The target was a phosphoesterase from Coriobacteriia, and its binding site was formed by loops that mix aromatic, polar and charged side chains.

Target sequence: MALVRFDVISDTHGYLSSELLEALQGANYIVHAGDITSNADYQTLQKIAPVKLCLGNNDFCYNYGPMVKKKIIFFAAGLKWQVCHYRERLDLVKCNIAICGHTHKPLLQRDEWTNTLVMNPGSPTYPRGREGATMGRIIVDEEAAQVVSAEIISLSSLEVLFSCK

Starting minibinder sequence: GRAALRRVLRELERVYRRFLRRAEGPQAEALIRRYEMLDEYLEQGDFSEEELEDLEDAARDLMADMRYYMRQ

Predicted structure:
């Protein structure tokens, strides 16, 4: 078993709290589903782990380099990932793991038709759901190319609020 | 469209003025930067329909986040 930890965040909107930065320590990757709105924050996250970032609707005047686009697709830990700020623009047939943001409300489910894991991590900064400030975490066994766990974590209590495999 | 965006921007300006009375510290500074970047970007001219929708959403997001800040 060779576990790879992906910490999943979105909609940080120019402020990374100390609680979030502490929780991100030890990640193998950080996935950010857009509305980061800060080059300095992108650089801060990159000092923790490799960052996979897409553009949100609030990123209209930022340049994060050529790899950061409205929709990104990558292979990691034997799985195909798709990250797009808007949930409705995800193509679930074409990925194993689909990450979105925008609503500031966490979501975690398996699509019943494609079996694709769909996550919105919520917002660690400006939550809009009753869950408060949240982030996501996905653990993959890269030897088996399988998700071991997917979780939505409260940043106030550090408890797991939602989980699935 | 342009008319929906203008309505949202007028409301954003009202919310921004209220927010500024309470604004202090790094979280507030980040919100101010977002407002200033949006305001400056809007001066740059012609936008496609997709861009207008994105800007409308960005303005609504900013208002929501300022309201969240003011409630804290």

The 72-residue binder faced these loops with its second and third helices. The target offered nonpolar surface at Phe60 and Cys61 and at Tyr15, Tyr126 and Pro127, along with the polar groups of His13, Asn57, Asn58 and Arg128. All structures and binding effects described here were inferred by computation, and none was observed experimentally. Each step modified the best design so far, termed the parent sequence.

## Step 1: Positions 41 and 54

The binder was changed from tyrosine 41 to valine and aspartate 54 to arginine. Tyr41 had rested on target Phe60 and Cys61, and Asp54 had formed a salt bridge with target Lys70. For this variant, predicted binding deteriorated greatly, and the parent was kept. Val41 retained both partners, but binder Leu38 left Phe60, and Arg54 placed a probably repulsive positive charge beside Lys70.

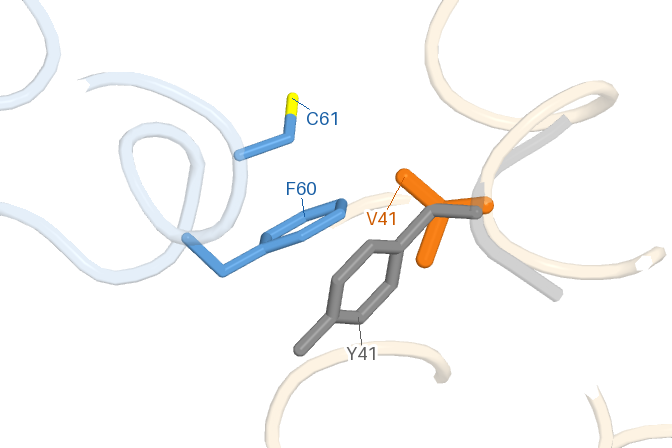
Tyrosine 41 to valine beside target Phe60 and Cys61, with the old side chain gray, the new one orange and target residues blue. The close-ups each come from a single predicted structure, whose polar contacts are dashed; the text follows the consensus of the predictions, so the two can differ.

## Step 2: Positions 64 and 68

The replacements were alanine 64 to valine and tyrosine 68 to glutamine. Ala64 had grazed target Arg128, while Tyr68 lay against target Tyr126 and Pro127. With these replacements, the binder was expected to bind much less tightly. Val64 reached Arg128, and binder Gln27 and Arg33 gained hydrogen bonds, but Gln68 only brushed Pro127. The gains apparently did not offset the lost ring packing.

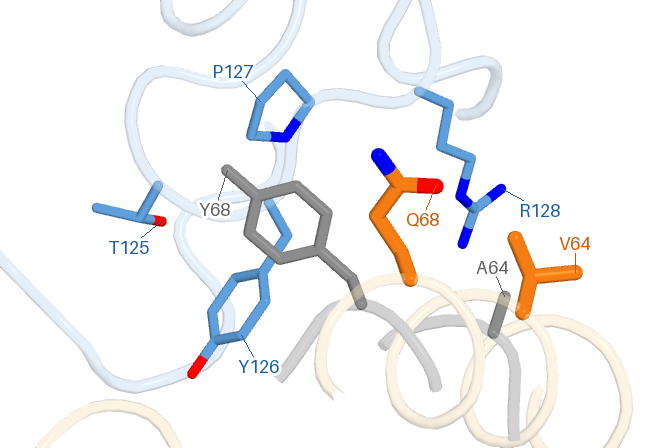
Tyrosine 68 to glutamine and alanine 64 to valine, with target Tyr126, Pro127 and Arg128.

## Step 3: Positions 30 and 34

Alanine 30 to leucine was paired with arginine 34 to histidine. Ala30 had sat against target Gly14, and Arg34 had hydrogen-bonded to target His13. The variant was predicted to bind far less avidly than the parent sequence. His34 moved to target Thr37, Leu30 scarcely met Gly14, and nearby binder residues lost packing on target Tyr15 and Tyr126. Leucine may have been too bulky for so close an approach to the target backbone.

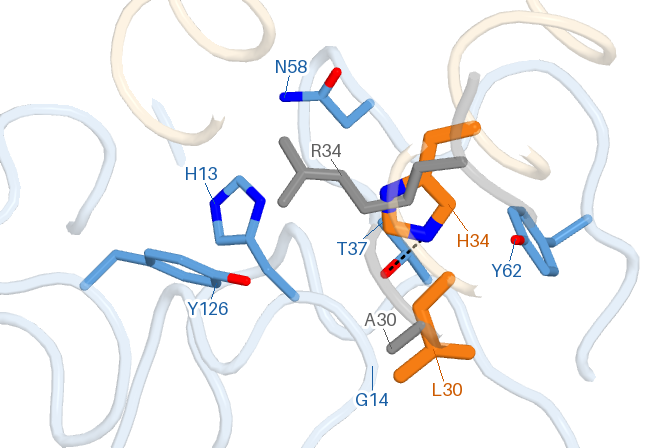
Arginine 34 to histidine and alanine 30 to leucine, with target His13, Gly14 and Thr37.

## Step 4: Positions 55 and 68

This step combined leucine 55 to phenylalanine with tyrosine 68 to histidine. Leu55 had contacted target Phe60, and Tyr68 target Tyr126 and Pro127. Computed binding deteriorated sharply for this variant. It could not be placed reliably on the target, so no contacts were available to explain the result or assign it to either replacement.

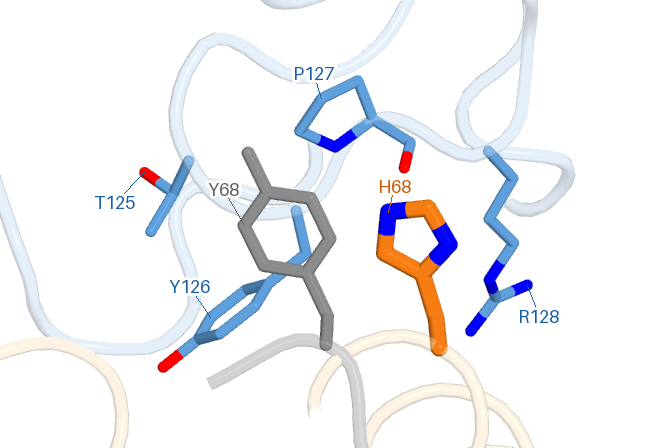
Tyrosine 68 to histidine, with target Tyr126 and Pro127.

## Step 5: Positions 55 and 57

Leucine 55 to phenylalanine recurred, now with aspartate 57 to glutamate. Leu55 had leaned on target Phe60, and Asp57 had hydrogen-bonded to target Tyr86. With this pair, the binder was expected to bind more tightly, and it became the parent sequence. Both contacts persisted, and binder Gln27 gained a hydrogen bond to target Tyr126. Aromatic packing or the longer reach of glutamate may have helped. The result also cast suspicion on the histidine in step 4.

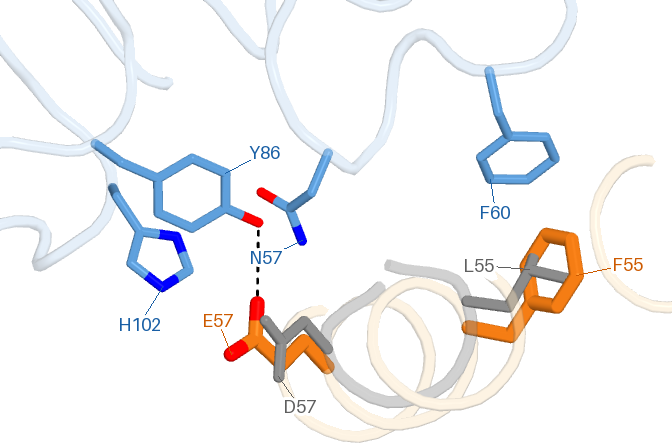
Aspartate 57 to glutamate and leucine 55 to phenylalanine, with target Phe60 and Tyr86.

## Step 6: Positions 27 and 57

The replacements were glutamine 27 to isoleucine and glutamate 57 to glutamine. Gln27 had touched target Tyr15 and Tyr126, hydrogen-bonding to the latter, and Glu57 had bonded to target Tyr86. The variant was predicted to bind much less avidly than its parent. Ile27 still met both tyrosines, while Gln57 settled against target Asn57 and His102. Both hydrogen bonds were gone, which plausibly outweighed the added packing.

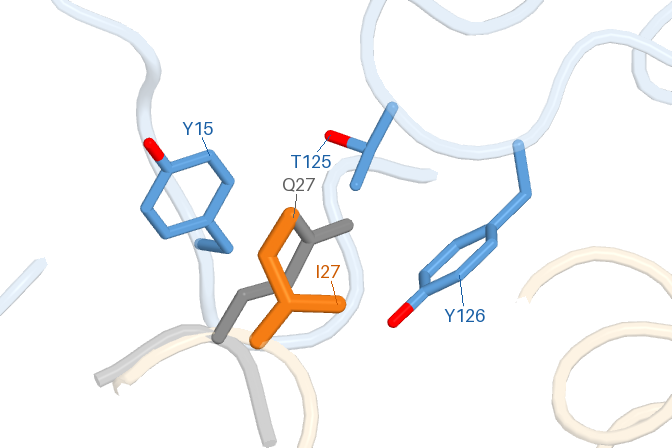
Glutamine 27 to isoleucine, with target Tyr15 and Tyr126.

## Step 7: Positions 54 and 68

Aspartate 54 to threonine accompanied tyrosine 68 to histidine. In this parent, Asp54 only skimmed target Asn57 and Tyr86, whereas Tyr68 covered target Tyr126 and Pro127. For this variant, modelled binding deteriorated greatly. Thr54 remained peripheral, and His68 kept only a faint contact with Pro127, suggesting that a smaller, more polar ring could not stand in for tyrosine.

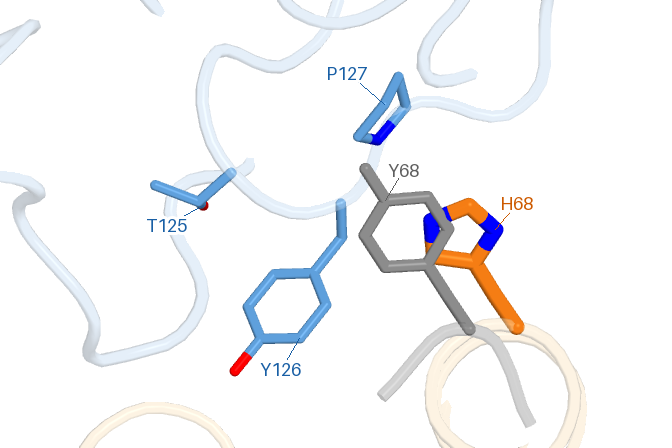
Tyrosine 68 to histidine, with target Thr125, Tyr126 and Pro127.

## Step 8: Positions 37 and 57

This step changed methionine 37 to isoleucine and glutamate 57 to asparagine. Met37 had lain on target Cys61 and Tyr62, and Glu57 had hydrogen-bonded to target Tyr86. With these changes, the binder was expected to bind far less tightly. Ile37 exchanged Tyr62 for target Phe60, and the new asparagine seemed too short to hold Tyr86. Binder Asp54 took over that bond, but Gln27 lost its own to target Tyr126.

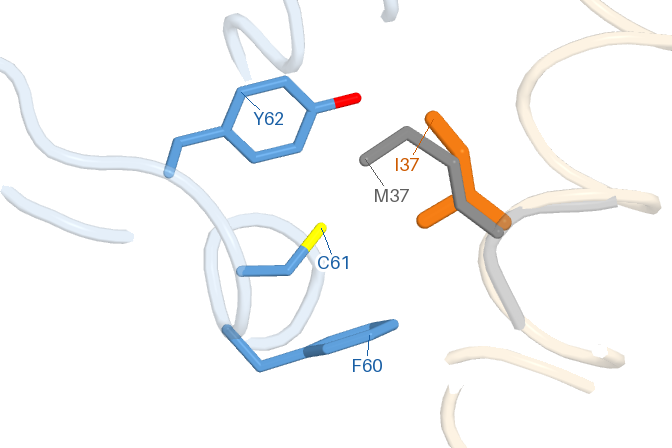
Methionine 37 to isoleucine, with target Phe60, Cys61 and Tyr62.

## Step 9: Positions 37 and 61

Methionine 37 to phenylalanine was combined with aspartate 61 to glutamine. Met37 had contacted target Cys61 and Tyr62; Asp61 had hydrogen-bonded to target Asn57 and Asn58 and formed a salt bridge with Arg128. The variant was predicted to bind far less avidly than the parent sequence. Phe37 retained only Cys61. Gln61 kept the asparagine bonds and reached Arg128 through its backbone, but lacked the charge for a salt bridge, a likely contributor to the decline.

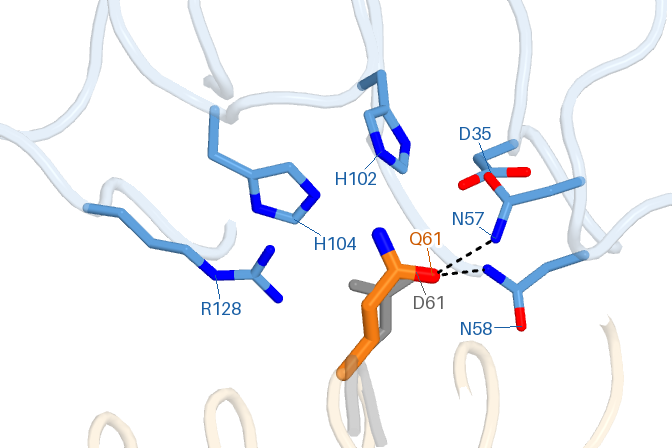
Aspartate 61 to glutamine, with target Asn57, Asn58 and Arg128.

## Step 10: Positions 30 and 57

The replacements were alanine 30 to glycine and glutamate 57 to histidine, at residues that had engaged target Gly14 and Tyr86, respectively. Predicted binding deteriorated steeply for this variant. His57 lay against target Asn57, Tyr86 and His102, but Gly30 made no stable contact, and binder Gln27 and Met37 lost packing. Removing the methyl group may have loosened the second helix, particularly as glycine favors helices poorly.

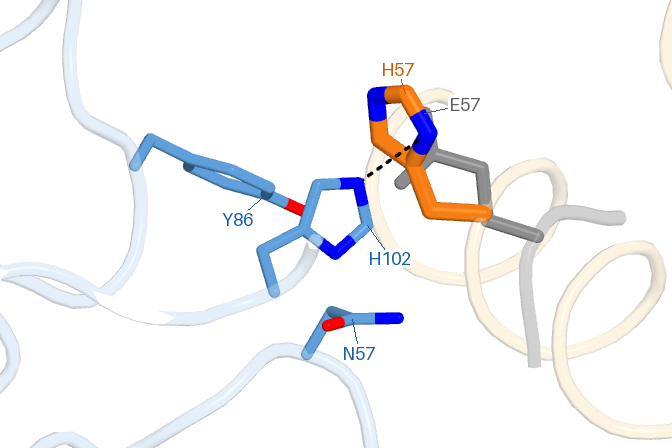
Glutamate 57 to histidine, with target Asn57, Tyr86 and His102.

## Step 11: Positions 55 and 61

Phenylalanine 55 to glutamate came with aspartate 61 to proline. Phe55 had rested on target Phe60, and Asp61 had bonded to target Asn57, Asn58 and Arg128. With this pair, the binder was expected to bind much less tightly. No dependable bound structure emerged. On general grounds, a charge against a nonpolar ring and a proline within a helix could each have been damaging.

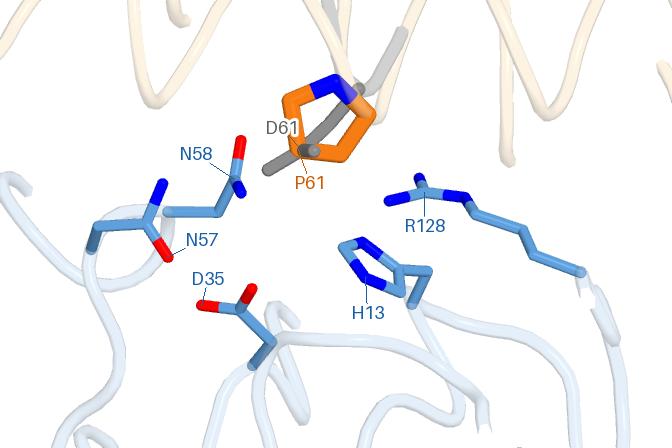
Aspartate 61 to proline, laid onto the earlier design's pose, with target Asn57, Asn58 and Arg128.

## Step 12: Positions 58 and 65

This step changed alanine 58 to tryptophan and aspartate 65 to glutamate. Ala58 had lightly touched target Asn57, Asn58 and Phe60; Asp65 had met target Tyr126 and paired with Arg128. The variant was predicted to bind less avidly than its parent. Glu65 traded Arg128 for target His13, and Trp58 covered target Phe60 and Cys61. Binder Leu38 lost its contact with Phe60, perhaps crowded out by the large indole.

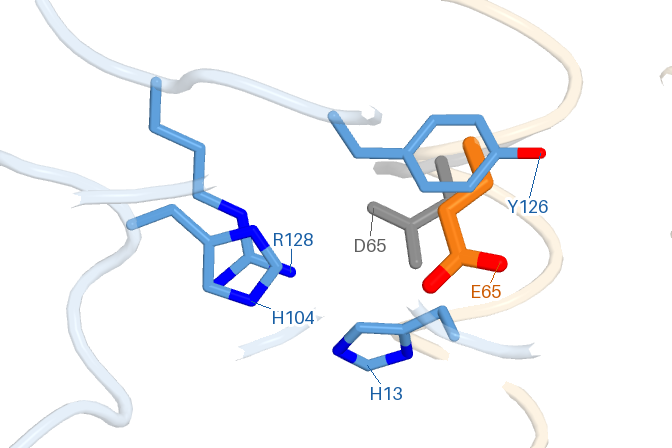
Aspartate 65 to glutamate, with target His13, Tyr126 and Arg128.

## Step 13: Positions 41 and 61

The replacements were tyrosine 41 to phenylalanine and aspartate 61 to glutamate. Tyr41 had adjoined target Phe60 and Cys61, and Asp61 had linked target Asn57, Asn58 and Arg128. For this variant, computed binding deteriorated. Phe41 preserved the packing and Glu61 the hydrogen bonds, but the Arg128 salt bridge disappeared. Side-chain length therefore seemed to matter at position 61, in addition to charge.

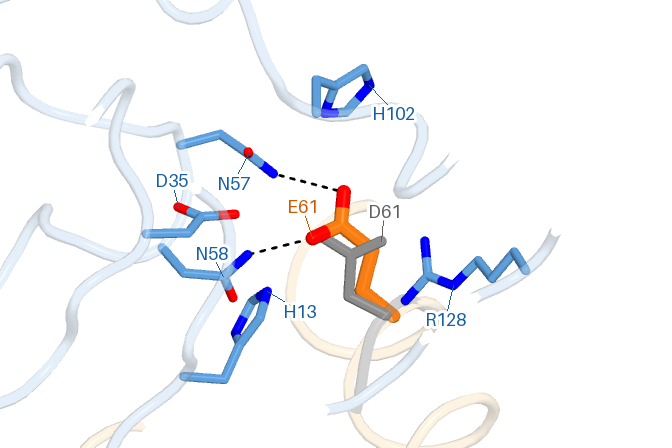
Aspartate 61 to glutamate, with target Asp35, Asn57, Asn58 and Arg128.

## Step 14: Positions 61 and 65

Aspartate 61 to arginine was paired with aspartate 65 to phenylalanine. Both aspartates had formed salt bridges with target Arg128. With these replacements, the binder was expected to bind far less tightly. Its position on the target was uncertain, leaving only the conjecture that removing both acids and adding a positive charge turned attraction to Arg128 into repulsion.

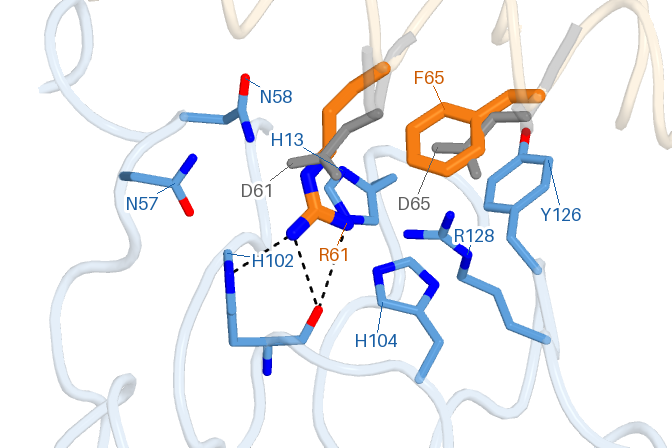
Aspartate 61 to arginine and aspartate 65 to phenylalanine, with target Asn58, Tyr126 and Arg128.

## Step 15: Positions 31 and 55

This step combined leucine 31 to phenylalanine with phenylalanine 55 to valine. Leu31 had abutted target Tyr126, and Phe55 target Phe60. The variant was predicted to bind much less avidly than the parent sequence. Crowding at position 31 and insufficient reach at 55 were both possible, but there was no reliable complex in which to examine either.

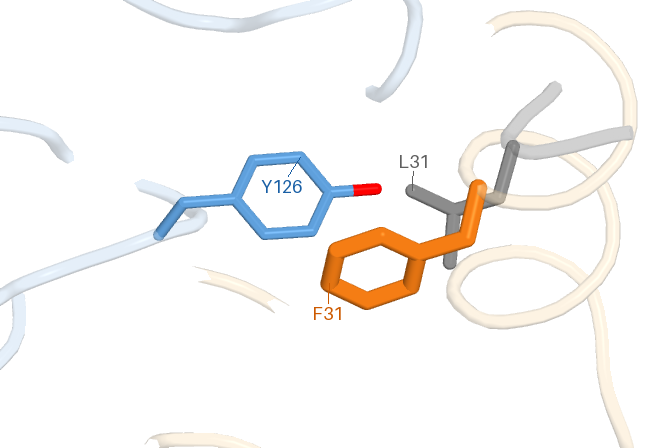
Leucine 31 to phenylalanine, with target Tyr126.

## Step 16: Positions 58 and 64

The replacements were alanine 58 to isoleucine and alanine 64 to tryptophan. Ala58 had only grazed target Asn57, Asn58 and Phe60, as Ala64 had target Arg128. For this variant, predicted binding improved greatly, and it became the parent sequence. Ile58 now packed against all three neighbors, and Trp64 lay on Arg128. Both probably filled underused space: isoleucine without displacing binder Leu38, and tryptophan with an aromatic face suited to a positive charge. Their separate contributions were not resolved.

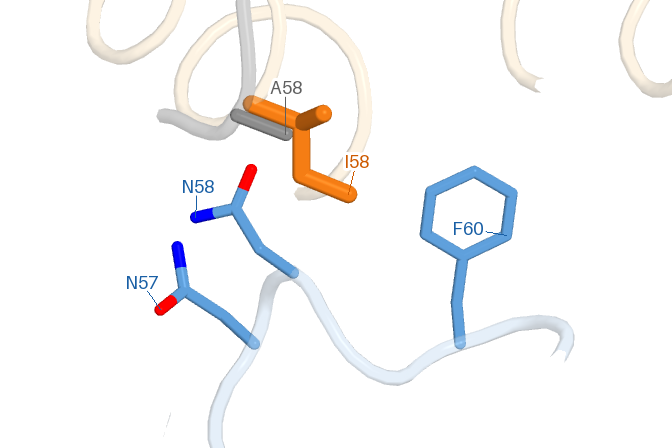
Alanine 58 to isoleucine, with target Asn57, Asn58 and Phe60.

## Step 17: Positions 61 and 64

Aspartate 61 to asparagine accompanied tryptophan 64 to arginine. Both original residues had engaged target Arg128, and Asp61 had also bonded to target Asn57 and Asn58. With this pair, the binder was expected to bind far less tightly. Asn61 made only marginal contacts, and Arg64 lay against Arg128, where like charges probably repelled without the aspartate to offset them.

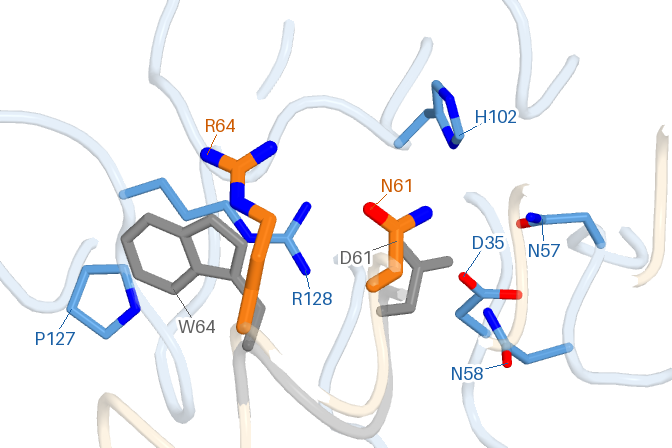
Aspartate 61 to asparagine and tryptophan 64 to arginine, with target Asn57, Asn58 and Arg128.

## Step 18: Positions 34 and 65

This step changed arginine 34 to asparagine and aspartate 65 to arginine. Arg34 had hydrogen-bonded to target His13, and Asp65 had contacted target Tyr126 and Arg128. The variant was predicted to bind more avidly than the parent sequence, which it replaced. Asn34 bonded to target Thr37, while Arg65 bonded to target His13 and Asn58 and lay along Tyr126, which binder Trp64 now also reached. Arg65 apparently inherited the role of Arg34, and the new contacts seemed to outweigh the loss of the Asp65 salt bridge and of binder Asp61's bonds to the target asparagines.

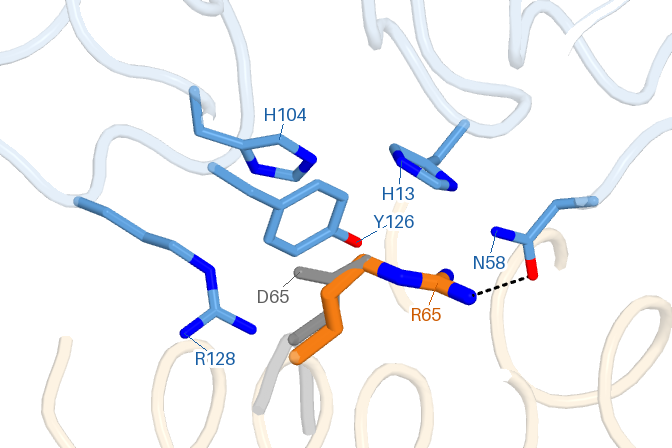
Aspartate 65 to arginine, with target His13, Asn58 and Tyr126.

## Step 19: Positions 33 and 68

Arginine 33 to tyrosine was combined with tyrosine 68 to aspartate. Arg33 had skimmed target Gly14 and Ser38, and Tyr68 had rested on target Tyr126 and Pro127. For this variant, modelled binding deteriorated greatly. Tyr33 gained packing on target Tyr62, but Asp68 hardly reached Tyr126, again suggesting a need for a large ring at position 68.

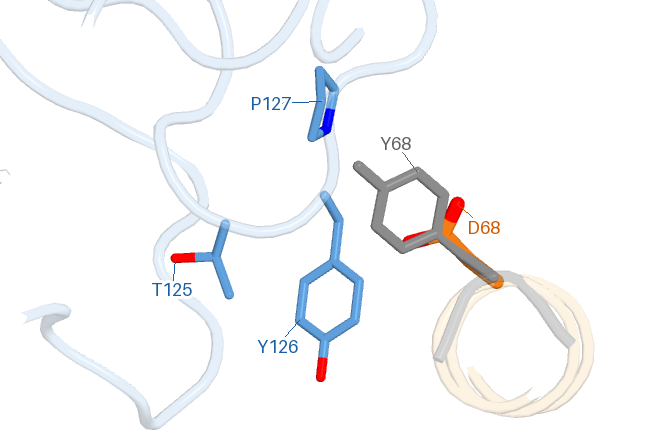
Tyrosine 68 to aspartate, with target Tyr126 and Pro127.

## The resulting design and the target's preferences

The best design was that of step 18, predicted to bind far more tightly than the starting sequence. It carried Phe55 and Glu57 from step 5, Ile58 and Trp64 from step 16, and Asn34 and Arg65 from step 18.

Final sequence: GRAALRRVLRELERVYRRFLRRAEGPQAEALIRNYEMLDEYLEQGDFSEEELEDFEEIARDLMWRMRYYMRQ

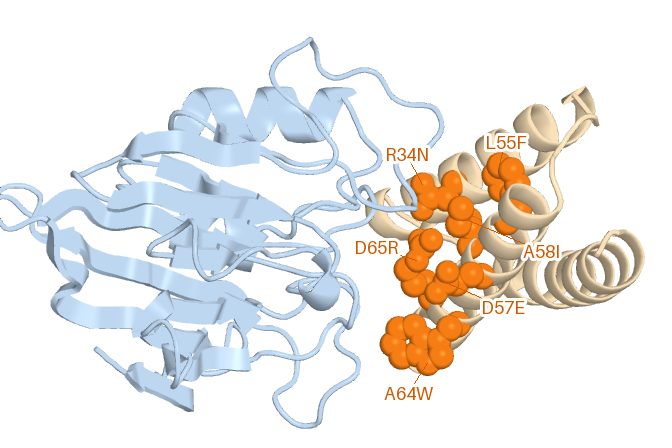
The whole final complex, with the target pale blue, the binder pale orange and side chains that differ from the start as orange spheres.

Because replacements always came in pairs, preferences at single positions remained inferences. The predictions favored a nonpolar cluster over target Phe60 and Cys61, supplied by binder Met37, Leu38, Tyr41, Phe55 and Ile58. Along target Tyr126, Pro127 and Arg128, they favored large aromatics at binder positions 64 and 68, leucine at 31, and a short acid at 61 to pair with the arginine. Alanine at 30 suited the close approach to target Gly14. Hydrogen bonds came from binder Gln27 to target Tyr126, and from the jointly introduced Asn34 and Arg65 to target Thr37, His13 and Asn58. Glutamate was the preferred residue at binder position 57, although it was not among the final contacts.

The predictions argued against shrinking binder Tyr68, changing the length or charge of Asp61, or making Ala30 larger or smaller. They also disfavored small or charged residues at 55, tryptophan at 58, and arginine at 54, 61 or 64, near target Lys70 or Arg128. Added bulk fared best where an alanine had fallen just short of the target and the larger side chain left neighboring contacts intact.